# Editing an antibody against an OmpA family protein

The target is an OmpA family membrane protein from Desulfuromonas soudanensis.

Target sequence: MVEGHTDSVGPAAFNLQLSLIRAEKVRRTLIERYGVSAERVEARGFGESLPQADNSTPEGRQKNRRVLVRLLR

Starting antibody Fv, numbered sequentially along each chain: VH: QVQLVQSGAEVKKPGASVKVSCKASGYSFDLDVDNWVRQATGQGLEWMGGMFTINGLAGYAQKFQGRVTMTTNTAISTAYMELSSLRSEDTAVYYCVRPTMHLKGYLVDDTFDPWGQGTLVTVSS VL: QSVLTQPPSASGTPGQRVTISCSGSSSNIGSNYVSWYQQLPGTAPKLLIYSNNERPSGVPDRFSGSKSGTSASLAIGGLQSEDEADYYCAAIRNSGITELVFGGGTRLTVL

In silico complex, binder last:
Amino acid sequence: MVEGHTDSVGPAAFNLQLSLIRAEKVRRTLIERYGVSAERVEARGFGESLPQADNSTPEGRQKNRRVLVRLLR
Amino acid sequence: QVQLVQSGAEVKKPGASVKVSCKASGYSFDLDVDNWVRQATGQGLEWMGGMFTINGLAGYAQKFQGRVTMTTNTAISTAYMELSSLRSEDTAVYYCVRPTMHLKGYLVDDTFDPWGQGTLVTVSS
Amino acid sequence: QSVLTQPPSASGTPGQRVTISCSGSSSNIGSNYVSWYQQLPGTAPKLLIYSNNERPSGVPDRFSGSKSGTSASLAIGGLQSEDEADYYCAAIRNSGITELVFGGGTRLTVL
């Protein structure tokens, strides 16, 4: 699975859409350039809903802007 | 590779509107964020707004709120920026730009690449 | 005033190394990636450096970027007449809609 995540700046609807776009771009790169089967990789956007760091600090916001990759077996 | 081709230069009178087009080629238009940046002669770069191409959801810089509208026609891979109530201060080159996502590890960096060729809008009476 | 501060001009002679500074704060450069854009006369800006110090394909290795604390720097080694351009630093302001803020720009003159 490819997971897109954002910080909490801006409206949640924008962040959700952006996170999905980020995840899908990585998914397409895995399929097209690295030969991963499309059925073995899924893209999801989580927007700002799953922070891993403190959104009240710039450092935390940078850490929340991320794309995570995990292949399904 | 994405290429962005903009509509031609325009001359407008104060109070009029202008609509600049930006046609994309080279990959899928539906997974992008159309951004617009303007530059008055001899001046710096000024971000105006961004719009998700798939659904038209847009956010505008406060300076342009109420005067700028961004739209899309996905059938022809074209985005539009319309600026109304033009003033002489709006004389500038208007660029469409797209973000490119870079990953440093799993962390995201966004940059503006590519840029359209620019559209000169001249507002004069 | 620009959020990111650059000197309005810089100069050098062919073959020299020139640096252009970009000063910000902990809320922008201190915690976010910096990018640099080159704008040749009469043309659109072009991405020159991303992620503080990475070069896109096609950018010569005499262009390099660095970041320290709340400041960033663009270095141009082996200066050439075609390097005469305006240079802008940028950082993320609103990641939700991919808003970048730009420095005021530095005009580089090759003497």
């Amino acid at each position: 699975m490819v997971e897109g995540h954002t910080d909490s700046v801006g409206p949640a609807a924008f962040n959700l859409q952006l996170s999905l776009i980020r995840a899908e771009k990585v998914r397409r790169t895995l399929i097209e350039r690295y030969g991963v089967s499309a059925e073995r990789v899924e893209a999801r956007g989580f927007g700002e809903s799953l922070p891993q760091a403190d959104n009240s600090t710039p450092e935390g916001r940078q850490k929340n802007r991320r794309v995570l990759v995990r292949l399904l077996r | 590779q994405v290429q962005l081709v903009q509509s031609g230069a325009e001359v407008k009178k104060p109070g009029a509107s202008v609509k600049v087009s930006c046609k994309a080629s080279g990959y899928s238009f539906d997974l992008d964020v159309d951004n617009w940046v303007r530059q008055a002669t001899g001046q710096g770069l000024e971000w105006m707004g961004g719009m998700f191409t798939i659904n038209g959801l847009a956010g505008y810089a406060q300076k342009f709120q109420g005067r700028v509208t961004m739209t899309t026609n996905t059938a022809i891979s074209t985005a539009y920026m319309e600026l109304s109530s033009l003033r002489s201060e709006d004389t500038a080159v208007y660029y469409c730009v797209r973000p490119t996502m870079h990953l440093k590890g799993y962390l995201v960096d966004d940059t503006f690449d590519p840029w359209g060729q620019g559209t000169l809008v001249t507002v004069s009476s | 005033q620009s959020v990111l501060t650059q000197p309005p001009s810089a100069s050098g002679t062919p073959g020299q190394r020139v640096t252009i500074s970009c000063s910000g704060s902990s809320s922008n450069i201190g915690s976010n990636y910096v990018s640099w854009y080159q704008q040749l006369p009469g043309t659109a800006p072009k991405l020159l450096i991303y992620s503080n110090n990475e070069r896109p394909s096609g950018v010569p290795d005499r262009f390099s970027g660095s970041k320290s604390g709340t400041s960033a720097s663009l270095a141009i080694g082996g200066l050439q007449s075609e390097d005469e351009a305006d240079y802008y630093c940028a950082a993320i302001r609103n990641s939700g809609i991919t808003e970048l803020v730009f420095g005021g720009g530095t005009r580089l003159t090759v003497l």

Every structure and outcome here is a model's prediction, with nothing measured in the lab.

## Round 1

Q: What does heavy A58T/light S95E do to the starting design?

A: The ranking holds about level. Light Ser95 hydrogen-bonds to target Asp7. The longer Glu95 bonds to Asp7's backbone, adds packing and forms a salt bridge with target Arg22, but puts its negative charge near Asp7's, which may cancel the gain. Heavy position 58 only grazes target Phe14 either way. The start remains the working design.

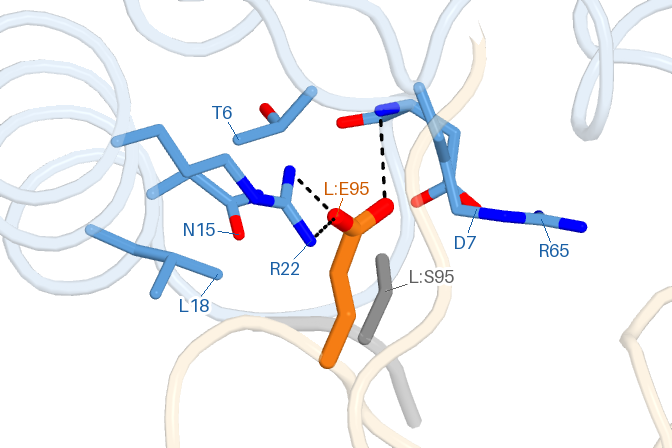
Light S95E, with the old side chain gray, the new one orange, and target residues including Asp7 and Arg22 blue. Only one of the repeated predictions is pictured each time, with dashes for its possible hydrogen bonds; the discussion ignores those that don't recur across predictions.

## Round 2

Q: How does heavy V108Y/light G96L compare?

A: It performs about the same in silico and is dropped. Heavy Tyr108 adds hydrogen bonds to target Arg22 and the His5 backbone, but loses valine's backbone pairing with target Arg65, possibly an even trade. Light Leu96 merely brushes target Leu18.

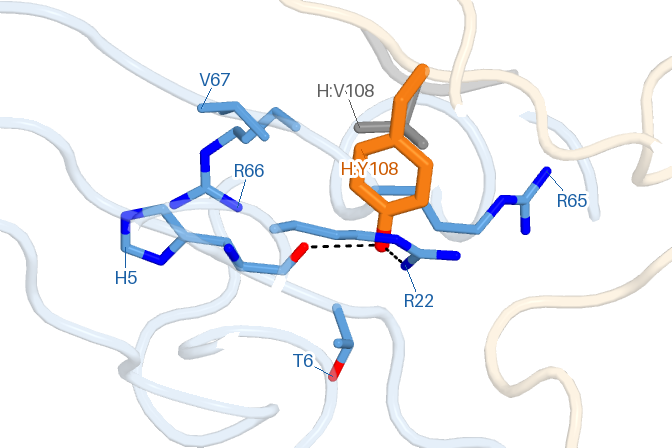
Heavy V108Y with target His5, Arg22 and Arg65.

## Round 3

Q: What follows from heavy F52D/light S95A?

A: The modelled interaction hardly changes, so the working design stands. Heavy Phe52 lies against target Phe14, Gln17, Leu18 and Ile21, whereas Asp52 keeps only Gln17. Light Ala95 gives up the bond to target Asp7 but contacts Arg22 and Arg65. A new salt bridge from heavy Asp32 to target Lys25 may help offset the losses.

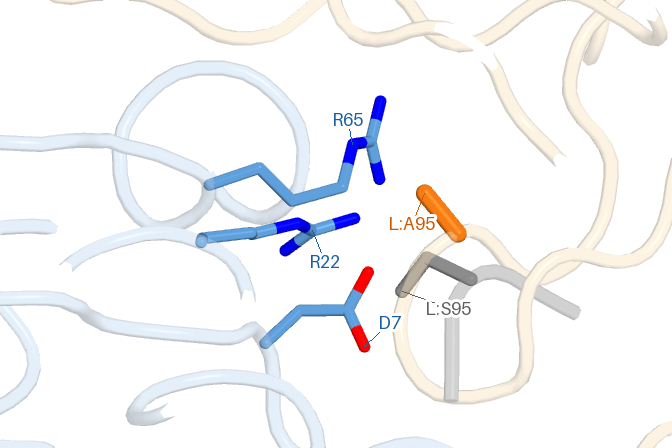
Light S95A with target Asp7, Arg22 and Arg65.

## Round 4

Q: How does heavy G59A/light S31G fare?

A: It ranks higher and becomes the working design. The added methyl of heavy Ala59 rests against target Phe14, which glycine scarcely reached. Light Gly31 loses serine's packing on target Pro58. Either better cover of the aromatic ring or a freer light loop could be responsible.

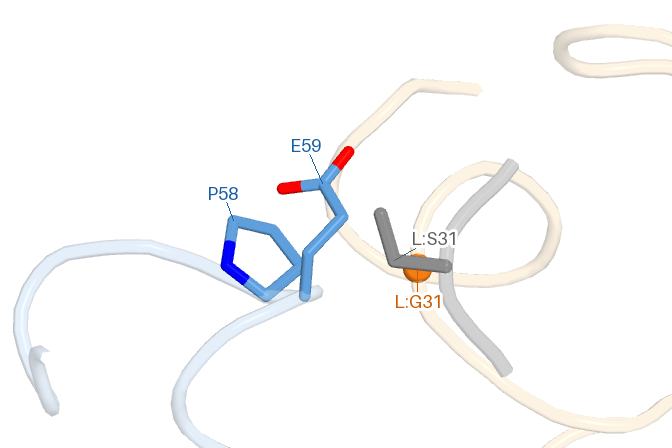
Light S31G with target Pro58 and Glu59.

## Round 5

Q: What about heavy F52Q/light I97V?

A: The design is about as likely to bind, by the model, and neither edit is kept. Heavy Gln52 trades hydrophobic contact with target Leu18 and Ile21 for a hydrogen bond to the Phe14 backbone. Light Val97 still meets target Phe14, though heavy Ala59 no longer does. New packing by heavy Ile54 and light Ser95 may compensate.

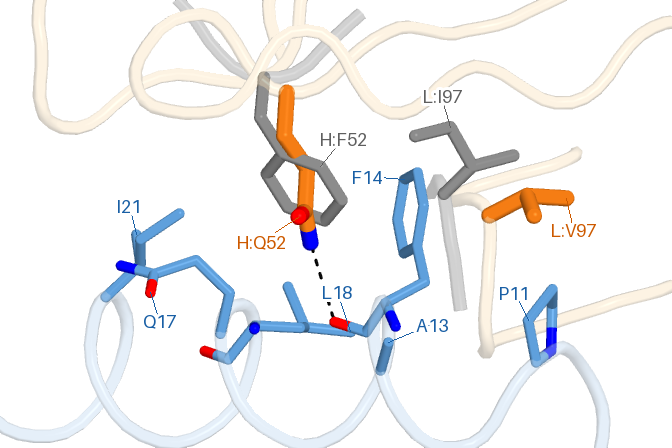
Heavy F52Q/light I97V with target Phe14, Gln17, Leu18 and Ile21.

## Round 6

Q: What happens with heavy L107W/V108E?

A: The modelled interaction gets weaker, and the pair is dropped. Heavy Trp107 extends leucine's contact with target Lys63 to Gln62 and Arg66, while heavy Tyr106 loses Arg66. Heavy Glu108 loses valine's packing on target Arg22 and its backbone bond to Gln62. Despite the nearby arginines, it forms no salt bridge, so an unpaired charge may be the cost, though tryptophan's bulk could also matter.

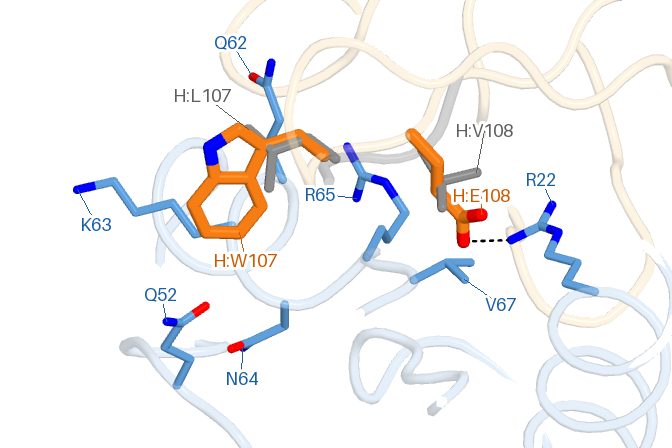
Heavy L107W/V108E with target Arg22, Gln62, Lys63 and Arg65.

## Round 7

Q: What does heavy L31R do alone?

A: It outperforms the working design in silico and is carried forward. Leucine offered only a nonpolar surface to target Glu24, whereas arginine forms a salt bridge with it. Matching that negative charge is the likely benefit.

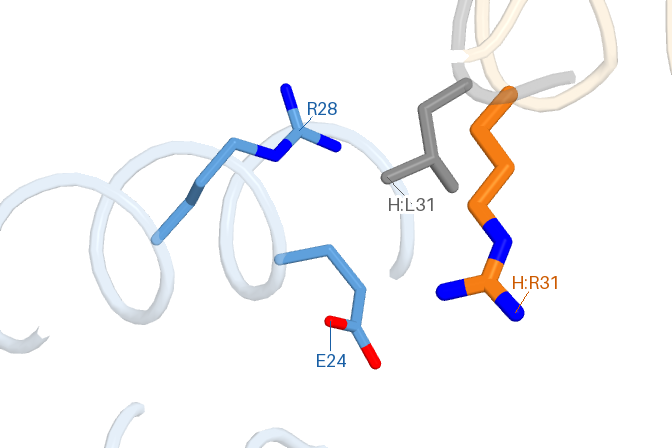
Heavy L31R with target Glu24 and Arg28.

## Round 8

Q: How does light R93V compare?

A: It ranks about the same and is not kept. Neither side chain touches the target consistently, which probably explains why removing a charge matters so little.

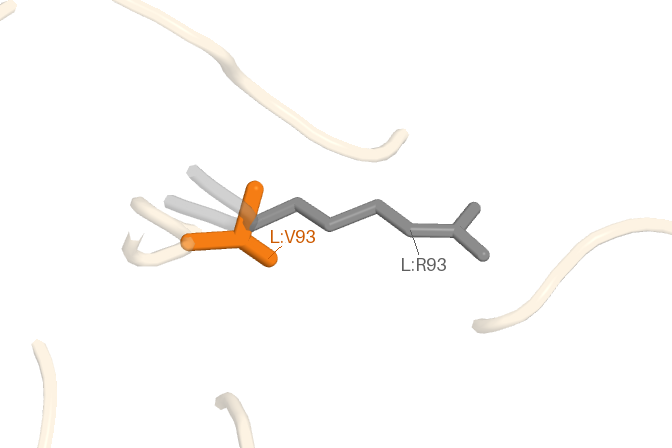
Light R93V, with no target residue near enough to draw.

## Round 9

Q: What comes of heavy Y106F/L107N?

A: The design is less likely to bind, by the model, and is set aside. Heavy Phe106 keeps tyrosine's backbone bond to target Val67 and contact with Leu68, but loses Arg66. Heavy Asn107 replaces packing against target Lys63 with hydrogen bonds to the target backbone, which may not repay the cost of shedding water. Either edit could account for the decline.

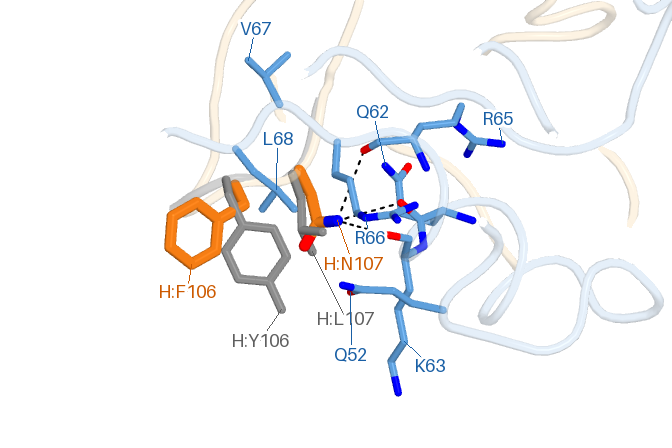
Heavy Y106F/L107N with target Lys63, Arg66, Val67 and Leu68.

## Round 10

Q: What does heavy Y106L do alone?

A: It ranks far lower, so tyrosine stays. Heavy Leu106 retains the contacts with target Val67 and Leu68 but loses Arg66. Its branched shape may suit this strand poorly, although the contacts do not explain so large a fall.

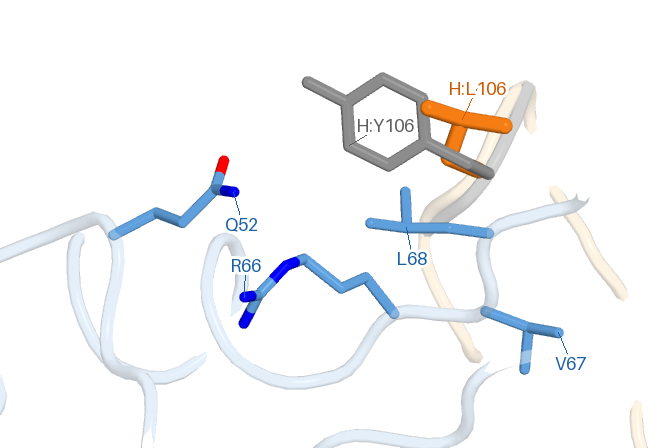
Heavy Y106L with target Arg66, Val67 and Leu68.

## Round 11

Q: How does heavy V108W/light G96M fare?

A: It underperforms badly in silico and is discarded. Heavy Trp108 reaches further, to target His5, Thr6 and Val67, but loses the backbone bond to Gln62. Light Met96 only skims target Val9 and Asn15. Tyrosine and leucine were tolerated at these positions in round 2, so this pair may exceed the available room.

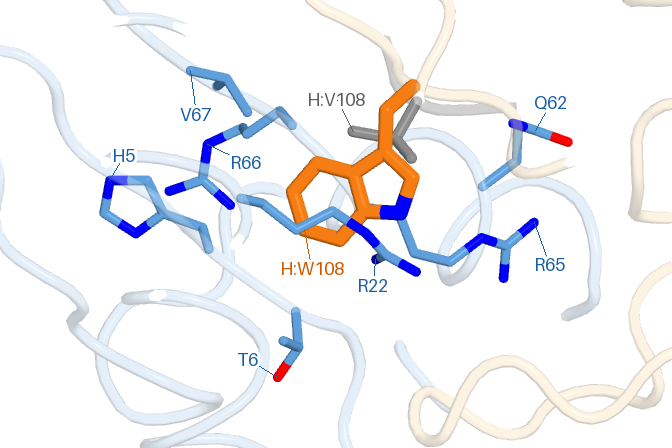
Heavy V108W with target His5, Thr6, Arg22, Gln62 and Val67.

## Round 12

Q: What is the effect of heavy L103Y/light G31P?

A: By the model, binding becomes much less likely, and the working design stands. Beforehand, heavy Leu103 rests on target Val67 and light Gly31 sits near target Pro58. The edited antibody cannot be placed reliably, so its contacts offer no explanation. Tyrosine's size and proline's rigidity are both possible causes.

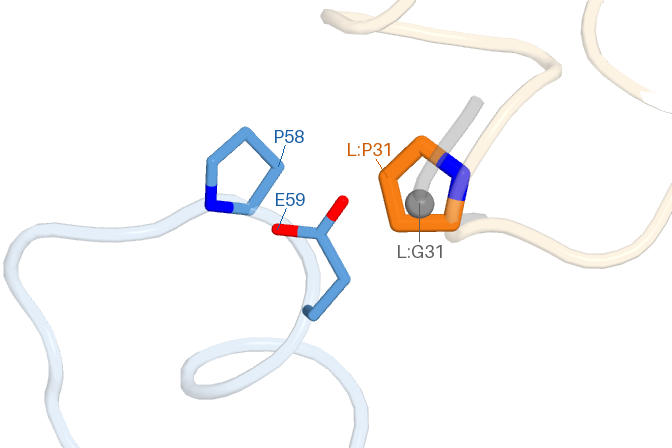
Light G31P with target Pro58 and Glu59.

## Round 13

Q: What about heavy D110Y?

A: The modelled interaction gets much weaker, and aspartate stays. Heavy Asp110 forms a salt bridge with target Arg22, which neutral tyrosine hardly touches. Losing that charge pair probably drives the fall, despite a hydrogen bond gained between heavy Asn55 and target Gln17.

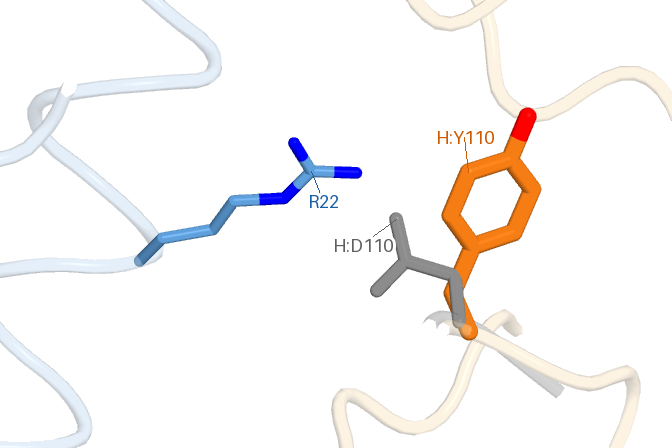
Heavy D110Y with target Arg22.

## Round 14

Q: What happens with heavy Y106S/light G96A?

A: The pair ranks higher and joins the working design. Heavy Ser106 sheds the packing on target Arg66 and Leu68 while keeping the backbone bond to Val67, so a ring is not essential in this combination. Light Ala96 contacts the target only lightly, now including Gly10, and may steady its own loop. The contacts do not settle which edit helps.

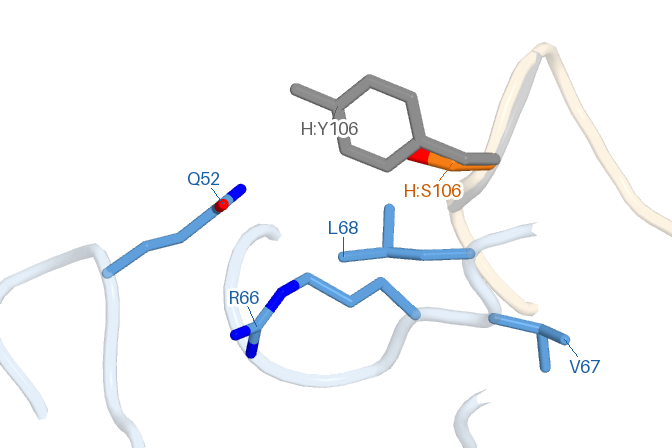
Heavy Y106S with target Arg66, Val67 and Leu68.

## Round 15

Q: How does light G31S/A96G compare?

A: It underperforms by a wide margin in silico and is dropped. Light Ser31 regains packing on target Pro58 and adds a backbone bond to Arg65, while light Gly96 loses the faint touch on target Gly10. These contacts do not explain the fall. Both edits restore starting residues, suggesting that light Gly31, Ala96 or both matter, perhaps through loop shape.

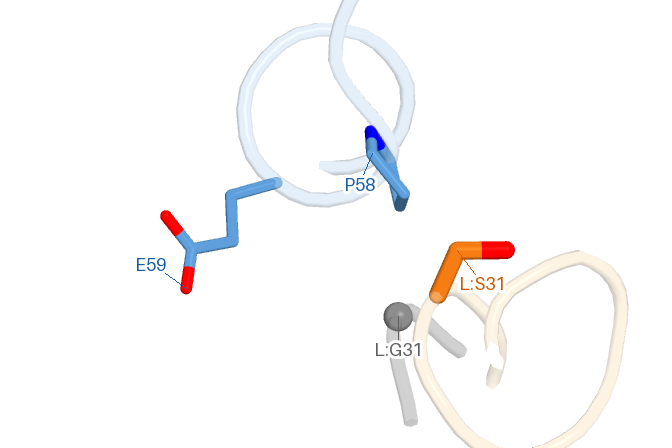
Light G31S with target Pro58 and Glu59.

## The resulting design

The best design comes from round 14 and ranks far higher than the start. It carries heavy L31R/G59A/Y106S and light S31G/G96A, and its interface is predicted with confidence.

Final sequence: VH: QVQLVQSGAEVKKPGASVKVSCKASGYSFDRDVDNWVRQATGQGLEWMGGMFTINGLAAYAQKFQGRVTMTTNTAISTAYMELSSLRSEDTAVYYCVRPTMHLKGSLVDDTFDPWGQGTLVTVSS VL: QSVLTQPPSASGTPGQRVTISCSGSSSNIGGNYVSWYQQLPGTAPKLLIYSNNERPSGVPDRFSGSKSGTSASLAIGGLQSEDEADYYCAAIRNSAITELVFGGGTRLTVL

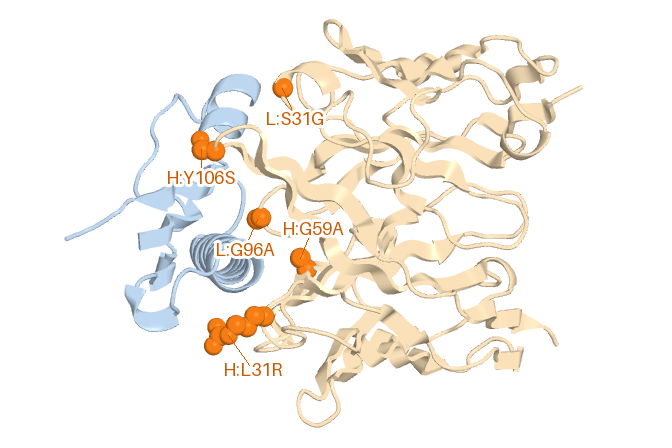
The final complex, with the target pale blue, the binder pale orange and side chains that differ from the start as orange spheres.

## What this target wants

The predictions favor a heavy CDR3 loop that pairs backbone to backbone with the target, heavy 106 with Val67 and heavy 108 with Arg65. Leucines at heavy 103 and 107 and a compact valine at 108 supply packing. Serine suits heavy 106, at least alongside light Ala96.

They also favor complementary charges, most clearly heavy Asp110 against target Arg22, joined by heavy Asp32 against target Lys25. Arginine is preferred to leucine at heavy 31, although its bridge to target Glu24 is not among the final predicted contacts.

Hydrophobic heavy Phe52, Leu57 and Ala59 and light Ile97 cover target Phe14, though heavy 52 tolerates polar residues in paired edits. Light Asn32 and Ser95 provide hydrogen bonds, and the favored combination at light 31 and 96 is glycine with alanine.

The predictions argue against heavy D110Y and Y106L individually. From paired edits only, they also caution against tryptophan or glutamate at heavy 108, replacing heavy Leu103 or Leu107, proline at light 31 and methionine at light 96. Extra contacts alone do not reliably strengthen the modelled interaction.